User: How can a nanobody grip a surface where acidic side chains, which are costly to pull out of water, sit among hydrophobic groups and exposed backbone? The target is a predicted nuclease of the RNase H fold, HicB family.

Target: MNILTIDNHRAVVTYDPDTDMLRGEFLGLNGGADFYASDIPTLKAEGSRSLAAFLEVCKENGIDPFRHFSGRFNARINPELHARAVETAAAEGISLNQLIERAIEHEVMT

Starting nanobody: QVQLVESGGGLVQAEGSLRLSCLVSGDTFSYSLLGWYRQAPGKQREFVARIFASGRTEYADSVRGRFTISKDNSKKTLYLQMGSLQPEDTAVYYCRLYSGGSYWGQGTQVTVSS

Predicted complex (target, then binder):
């Protein structure tokens, strides 16, 4: 997984076999502003233009262009795993929320 | 949800012209990659032209110089101006929007007679 920074916004870059191009997808936007090109310099330019157009649309419609994350969410997991997480947290002297946050951090920071 | 509706196809004589239109619903039109594809009977669907959010365009070699892709963001409409049409251009023409995946129109038939 490759990350580009375009105008201080992060985007994931992948190969798109359907178009035989590089595809960029911005992270943290309140909507999609995907962009495509066959080389990295052109991809960065396309990303800047797509982002600018997205931001203009948001401004014109009074929409916050960025996603906001409260840190609150709902999850549904295997009941046996849920029980083990509760037991593990108790054994370590931390809350279930703290255990979950640590587990998520481990998965997303690698 | 995104819907694409093509129009403007029909029967035209060789060396004639047609203008195809594709009306796109949804909010992503102005910053999405848009394109035209075509499929002749018994052949695979092939790329014709695309237009990027920047306004940059690309064409298949077989249509370069004869076809022009354009768009109108205010009308959310993609266009294909087809000139110097030949019988080999006979196909169903599809518009395509790239936004987290691909969205396709239903297609419009273009038939070029000699």
């Amino acid at each position: 997984m490759n990350i580009l920074t375009i105008d201080n916004h992060r985007a994931v870059v992948t190969y798109d076999p359907d178009t035989d191009m590089l595809r960029g997808e911005f992270l943290g936007l309140n909507g999609g502003a995907d962009f495509y090109a066959s080389d990295i310099p052109t991809l960065k330019a396309e990303g800047s233009r797509s982002l600018a157009a997205f931001l203009e649309v948001c401004k014109e419609n009074g929409i916050d262009p960025f996603r906001h994350f409260s840190g609150r969410f709902n999850a549904r997991i295997n009941p046996e795993l849920h029980a083990r997480a509760v037991e593990t947290a108790a054994a370590e002297g931390i809350s279930l929320n703290q255990l979950i946050e640590r587990a998520i951090e481990h998965e997303v920071m690698t | 949800q995104v819907q694409l509706v093509e129009s403007g196809g029909g029967l035209v004589q060789a060396e004639g012209s047609l203008r195809l239109s594709c009306l796109v619903s949804g909010d992503t039109f102005s910053y999405s990659l848009l394109g035209w594809y075509r499929q002749a009977p018994g052949k695979q669907r092939e790329f014709v032209a695309r237009i990027f959010a920047s306004g940059r365009t690309e064409y298949a070699d077989s249509v370069r110089g004869r076809f022009t892709i354009s768009k109108d963001n205010s009308k959310k409409t993609l266009y294909l101006q087809m000139g110097s049409l030949q019988p080999e251009d006979t196909a169903v023409y599809y518009c395509r929007l790239y936004s987290g995946g691909s969205y396709w129109g239903q297609g419009t038939q273009v038939t070029v007679s000699s």

Reply: In general, it has to cover the hydrophobic groups while giving buried polar groups new partners. All structures and binding effects here are computed rather than measured. Numbering runs sequentially along each chain, not by an antibody scheme. Each round mutates the best binder so far, called the reference.

User: CDR3's Ser99 only grazes target Asp34. Were the binder to carry serine 99 to glutamine, how would it fare?

Reply: Likely better than the reference, so it is kept. Gln99 lies against target Gly32, Ala33 and Asp34 and hydrogen-bonds to the backbone of the last two. Its longer reach probably explains the gain, though binder Tyr31 loses contact with target Ser50.

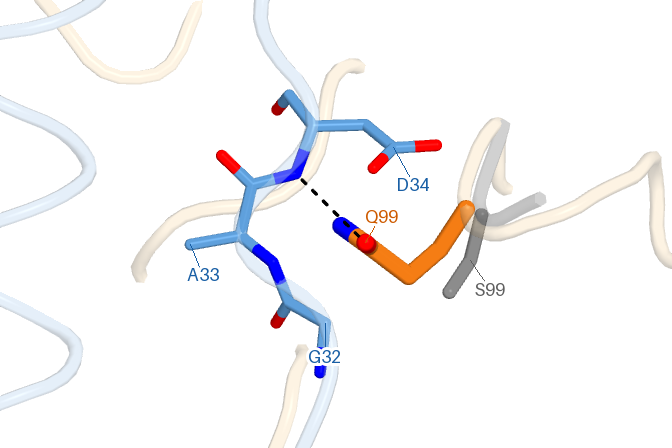
Serine 99 to glutamine, old side chain gray and new orange, with target Gly32, Ala33 and Asp34 in blue. The close-ups each come from a single predicted structure, whose polar contacts are dashed; the text follows the consensus of the predictions, so the two can differ.

User: Take threonine 28 to alanine, alanine 53 to serine and glutamine 99 to phenylalanine. CDR1's Thr28 has no steady contact, CDR2's Ala53 brushes target Glu46, and Gln99 makes those backbone bonds. Better, worse or tie?

Reply: Predicted to be far worse, with no reliable bound arrangement. Phenylalanine cannot make glutamine's side-chain hydrogen bonds, a plausible cause, but no mutation is isolated.

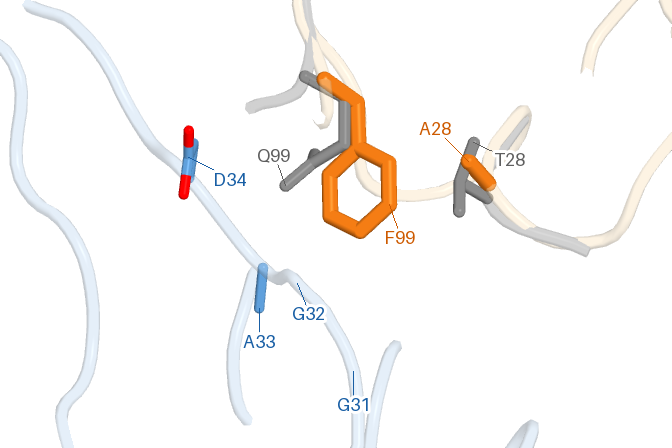
Glutamine 99 to phenylalanine and threonine 28 to alanine, overlaid on the reference pose near target Gly31 through Asp34.

User: Say whether threonine 28 to isoleucine, serine 30 to alanine and tyrosine 98 to threonine raise predicted binding. Thr28 lacks a partner, CDR1's Ser30 skims target Ala53 and Val57, and CDR3's Tyr98 rests on target Thr19 and Tyr36.

Reply: They do in the model, and all three are kept. Ile28 and Ala30 touch little or nothing, while Thr98 retains target Tyr36. Binder Gly100 gains a backbone hydrogen bond to Tyr36, and binder Ser54 and Tyr31 meet target Arg49 and Ser50 respectively, although Tyr31 and Gln99 each lose a bond to target backbone. The loops may settle more favorably, but no single mutation earns the credit.

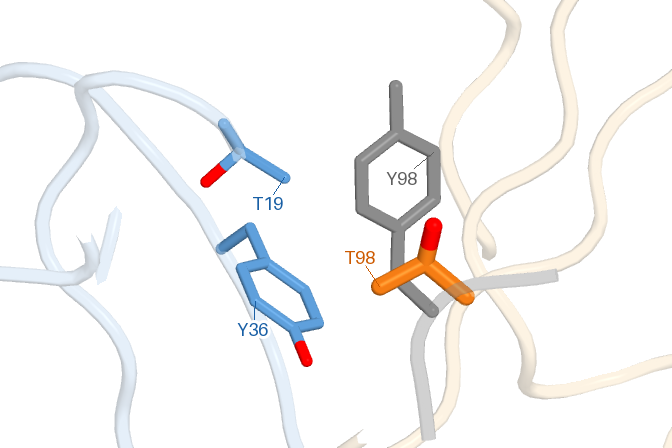
Tyrosine 98 to threonine, with target Thr19 and Tyr36.

User: CDR2's Arg56 touches target Thr42 and forms a salt bridge with Glu46. If we mutate arginine 56 to phenylalanine, do we lose affinity?

Reply: Yes, predicted affinity falls. Phe56 finds no steady partner, and a new backbone bond from binder Ala53 to Glu46 apparently cannot replace the charge pair.

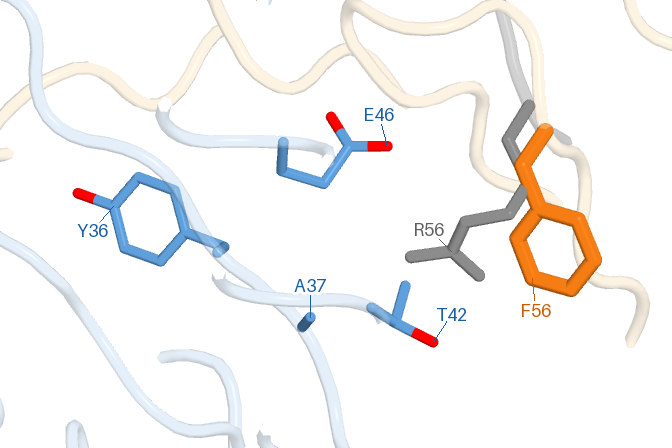
Arginine 56 to phenylalanine, with target Thr42 and Glu46.

User: How would aspartate 27 to tyrosine, serine 54 to glycine and glutamine 99 to glutamate fare? CDR1's Asp27 grazes target Val57 and Asn61, CDR2's Ser54 bonds to target Glu46 and touches Arg49, and Gln99 holds target Ala33 and Asp34.

Reply: Likely worse than the reference. Tyr27 reaches target Val57 and Ile63, but Gly54 loses the Glu46 bonds. Glu99 bonds to target backbone while bringing negative charge near Asp34. Either the lost bonds or the repulsion could outweigh the added packing.

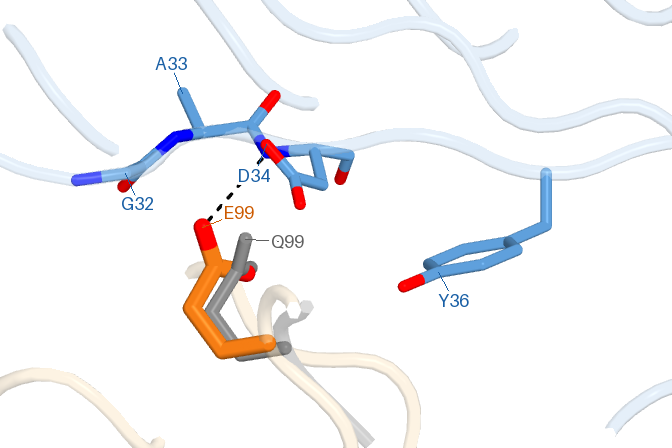
Glutamine 99 to glutamate, with target Gly32, Ala33 and Asp34.

User: CDR3's Arg96 forms a salt bridge with target Asp18. Tag arginine 96 to histidine as better, worse or tie.

Reply: Worse, by a large predicted margin. His96 makes no lasting contact, probably because it is too short and mostly uncharged.

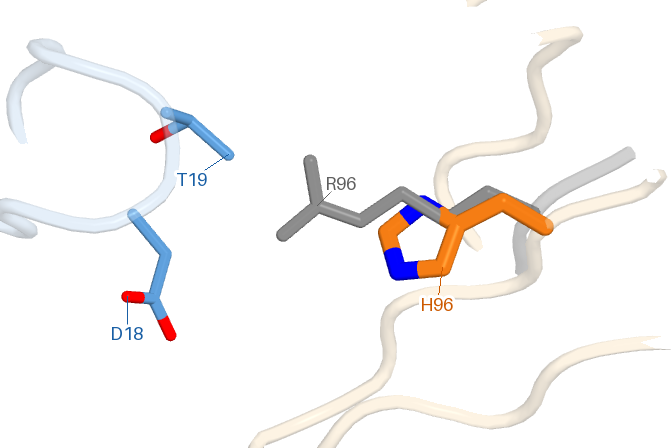
Arginine 96 to histidine, with target Asp18 and Thr19.

User: Ser54 bonds to target Glu46 through backbone and side chain, and leans on Arg49. Does serine 54 to threonine raise binding?

Reply: It is predicted to, and this becomes the reference. Thr54 keeps those contacts and adds packing against Glu46, while binder Ala53 gains a backbone bond to Glu46 and contact with Arg49. The extra methyl probably tightens the fit without sacrificing the hydroxyl.

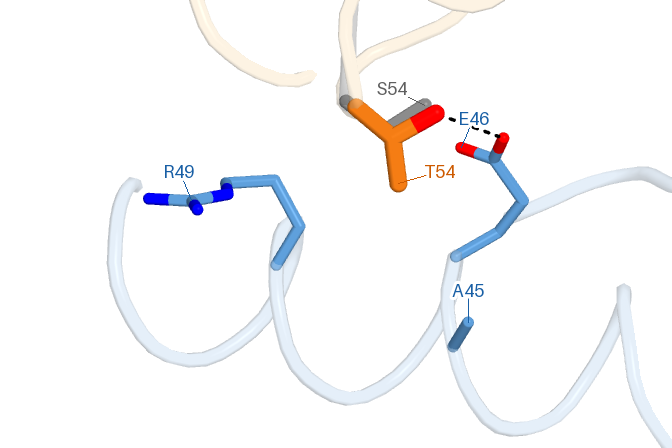
Serine 54 to threonine, with target Ala45, Glu46 and Arg49.

User: Do we lose affinity with arginine 56 to lysine, glycine 100 to asparagine and serine 102 to leucine? Arg56 pairs with target Glu46. In CDR3, Gly100's backbone bonds to target Asp34 and Tyr36, and Ser102 bonds to target Asp18.

Reply: Yes, predicted affinity falls sharply. The model cannot place the binder confidently, and since each mutation alters a polar contact site, the cause is unclear.

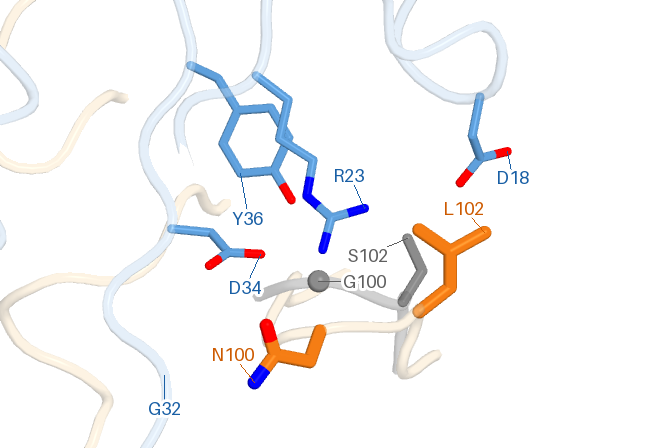
Glycine 100 to asparagine and serine 102 to leucine, overlaid on the reference pose near target Asp18, Asp34 and Tyr36.

User: How would glycine 100 to tyrosine fare, given those backbone bonds to target Asp34 and Tyr36?

Reply: Likely far worse than the reference. No convincing complex emerges. Such a close backbone approach may leave no room for a ring, or may require glycine's flexibility.

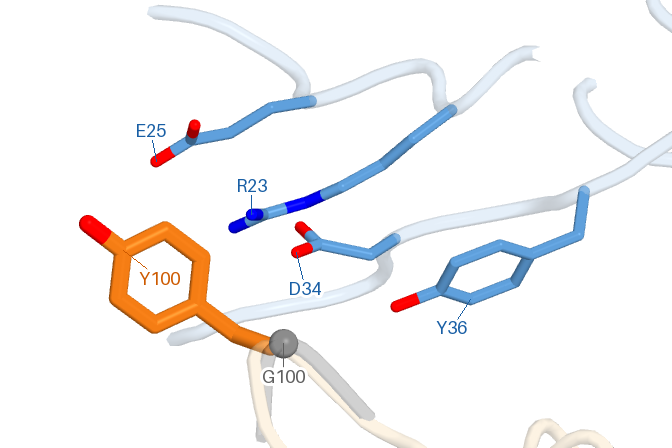
Glycine 100 to tyrosine, overlaid on the reference pose near target Asp34 and Tyr36.

User: CDR1's Leu33 sits against target Tyr36. Is leucine 33 to threonine better, worse or a tie?

Reply: Much worse in the prediction, with no dependable pose. Shorter, more polar threonine probably covers the ring poorly.

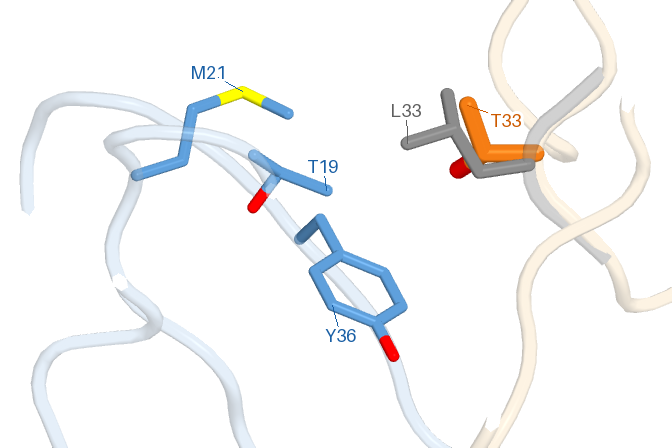
Leucine 33 to threonine, overlaid on the reference pose near target Met21 and Tyr36.

User: Say whether alanine 30 to serine, threonine 98 to tyrosine and glutamine 99 to phenylalanine raise binding. Ala30 brushes target Ala53, Thr98 touches target Tyr36, and Gln99 bonds to target Asp34's backbone.

Reply: They don't; predicted binding drops steeply, leaving the placement uncertain. Two mutations restore previously tolerated residues, so suspicion falls on Phe99, as in round two, though it is not isolated.

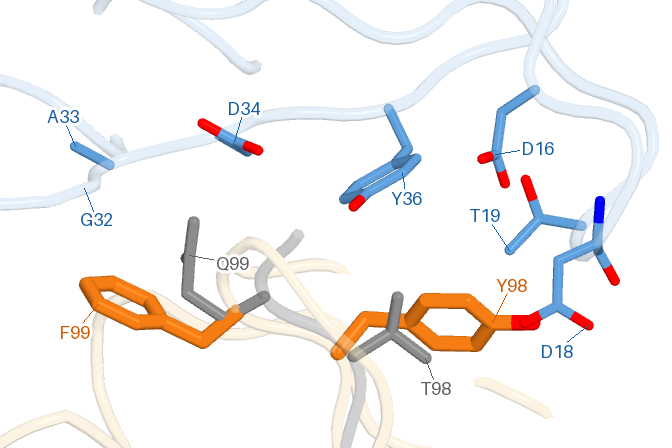
Glutamine 99 to phenylalanine and threonine 98 to tyrosine, overlaid on the reference pose near target Asp34 and Tyr36.

User: Do tyrosine 31 to lysine, leucine 33 to valine and arginine 50 to glycine cost affinity? CDR1's Tyr31 nestles among target Ala33, Ser50, Ala53, Phe54 and Val57. Leu33 meets target Tyr36, and CDR2's Arg50 meets target Met21.

Reply: Yes, the expected loss is large, and no pose is trustworthy. All three could remove packing, so blame cannot be assigned.

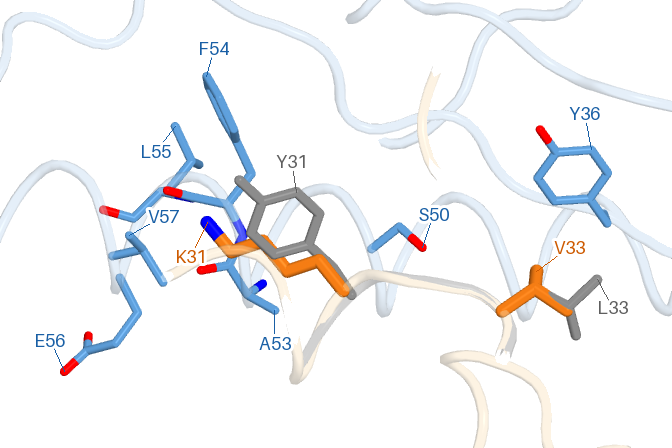
Tyrosine 31 to lysine and leucine 33 to valine, overlaid on the reference pose near target Tyr36, Phe54 and Val57.

User: Ser102 hydrogen-bonds to target Asp18. How would serine 102 to leucine fare alone?

Reply: Likely far worse than the reference, without a settled pose. Losing the hydroxyl or adding bulk beside Asp18 may be responsible. This could suffice to explain round eight, without clearing the other mutations there.

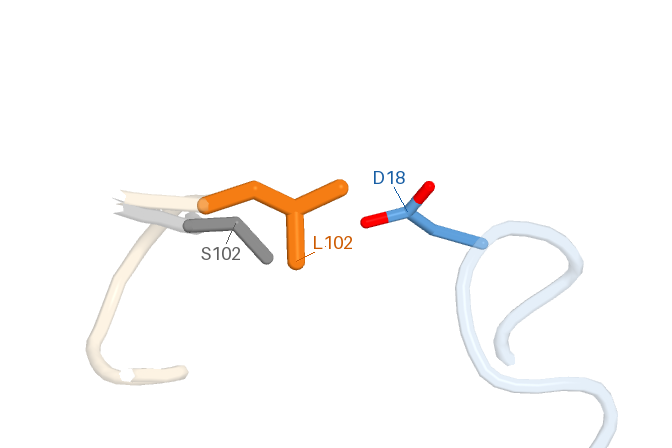
Serine 102 to leucine, overlaid on the reference pose near target Asp18.

User: CDR2's Phe52 presses against target Met21, Tyr36 and Glu46. Tag phenylalanine 52 to histidine: better, worse or tie?

Reply: Far worse, as computed. His52 keeps those neighbors and even bonds to Tyr36's backbone, so the contacts don't explain it. Burying a more polar ring may be costly.

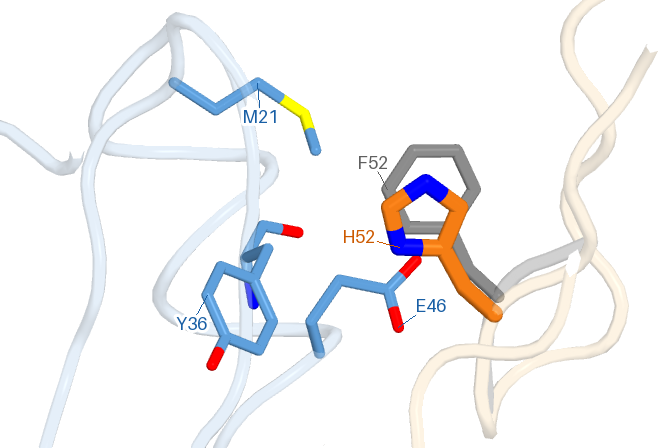
Phenylalanine 52 to histidine, with target Met21, Tyr36 and Glu46.

User: Tyr31 occupies the patch around target Phe54 and Val57. Does tyrosine 31 to glutamate raise binding?

Reply: It doesn't; modelled binding is far weaker, with no clear docking position. A carboxylate probably suits this largely nonpolar patch poorly.

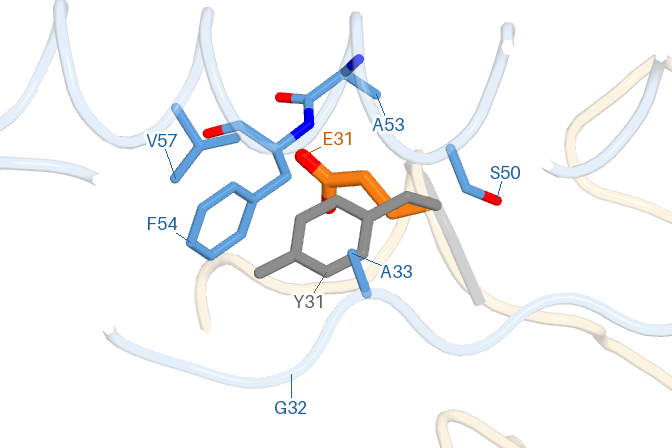
Tyrosine 31 to glutamate, overlaid on the reference pose near target Ala53, Phe54 and Val57.

User: Arg50 lies against target Met21. If we mutate arginine 50 to leucine, do we lose affinity?

Reply: Yes, predicted affinity falls greatly, and the complex is poorly defined. Leucine should suit methionine, so that contact alone doesn't explain it. Arginine's reach or charge may matter.

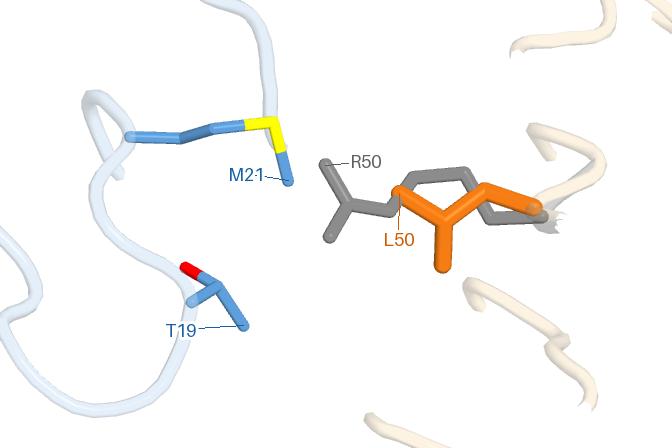
Arginine 50 to leucine, overlaid on the reference pose near target Thr19 and Met21.

User: Which design comes out best?

Reply: Round seven's, predicted to bind far better than the start. It carries Ile28, Ala30, Thr54, Thr98 and Gln99.

Final nanobody: QVQLVESGGGLVQAEGSLRLSCLVSGDIFAYSLLGWYRQAPGKQREFVARIFATGRTEYADSVRGRFTISKDNSKKTLYLQMGSLQPEDTAVYYCRLTQGGSYWGQGTQVTVSS

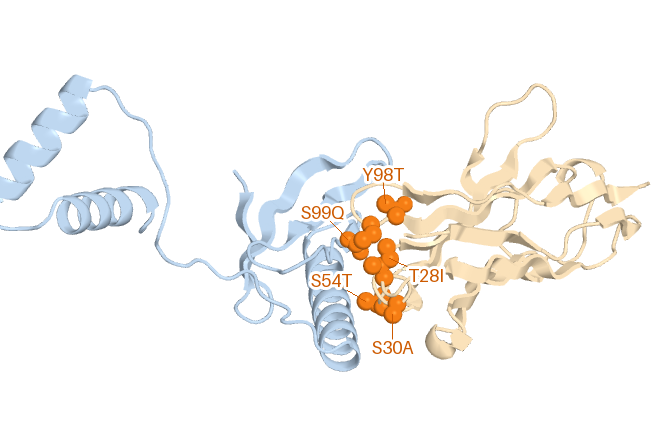
The final complex, target pale blue and binder pale orange, with side chains changed from the start as orange spheres.

User: What does this target want from a binder?

Reply: The predictions favor hydrophobic cover from an aromatic Tyr31 against the target helix, and from Leu33 and Phe52 around target Tyr36, with a long Arg50 beside target Met21. They favor pairing target Glu46 and Asp18 each with an arginine and a hydroxyl: binder Arg56 and Thr54 for the first, Arg96 and Ser102 for the second. Near target Asp34, they prefer neutral, hydrogen-bonding Gln99 and tiny Gly100. They disfavor acids at binder positions 31 and probably 99, bulk at 100 and 102, more polar replacements at 33 and 52, loss of the arginines and, less certainly, phenylalanine at 99.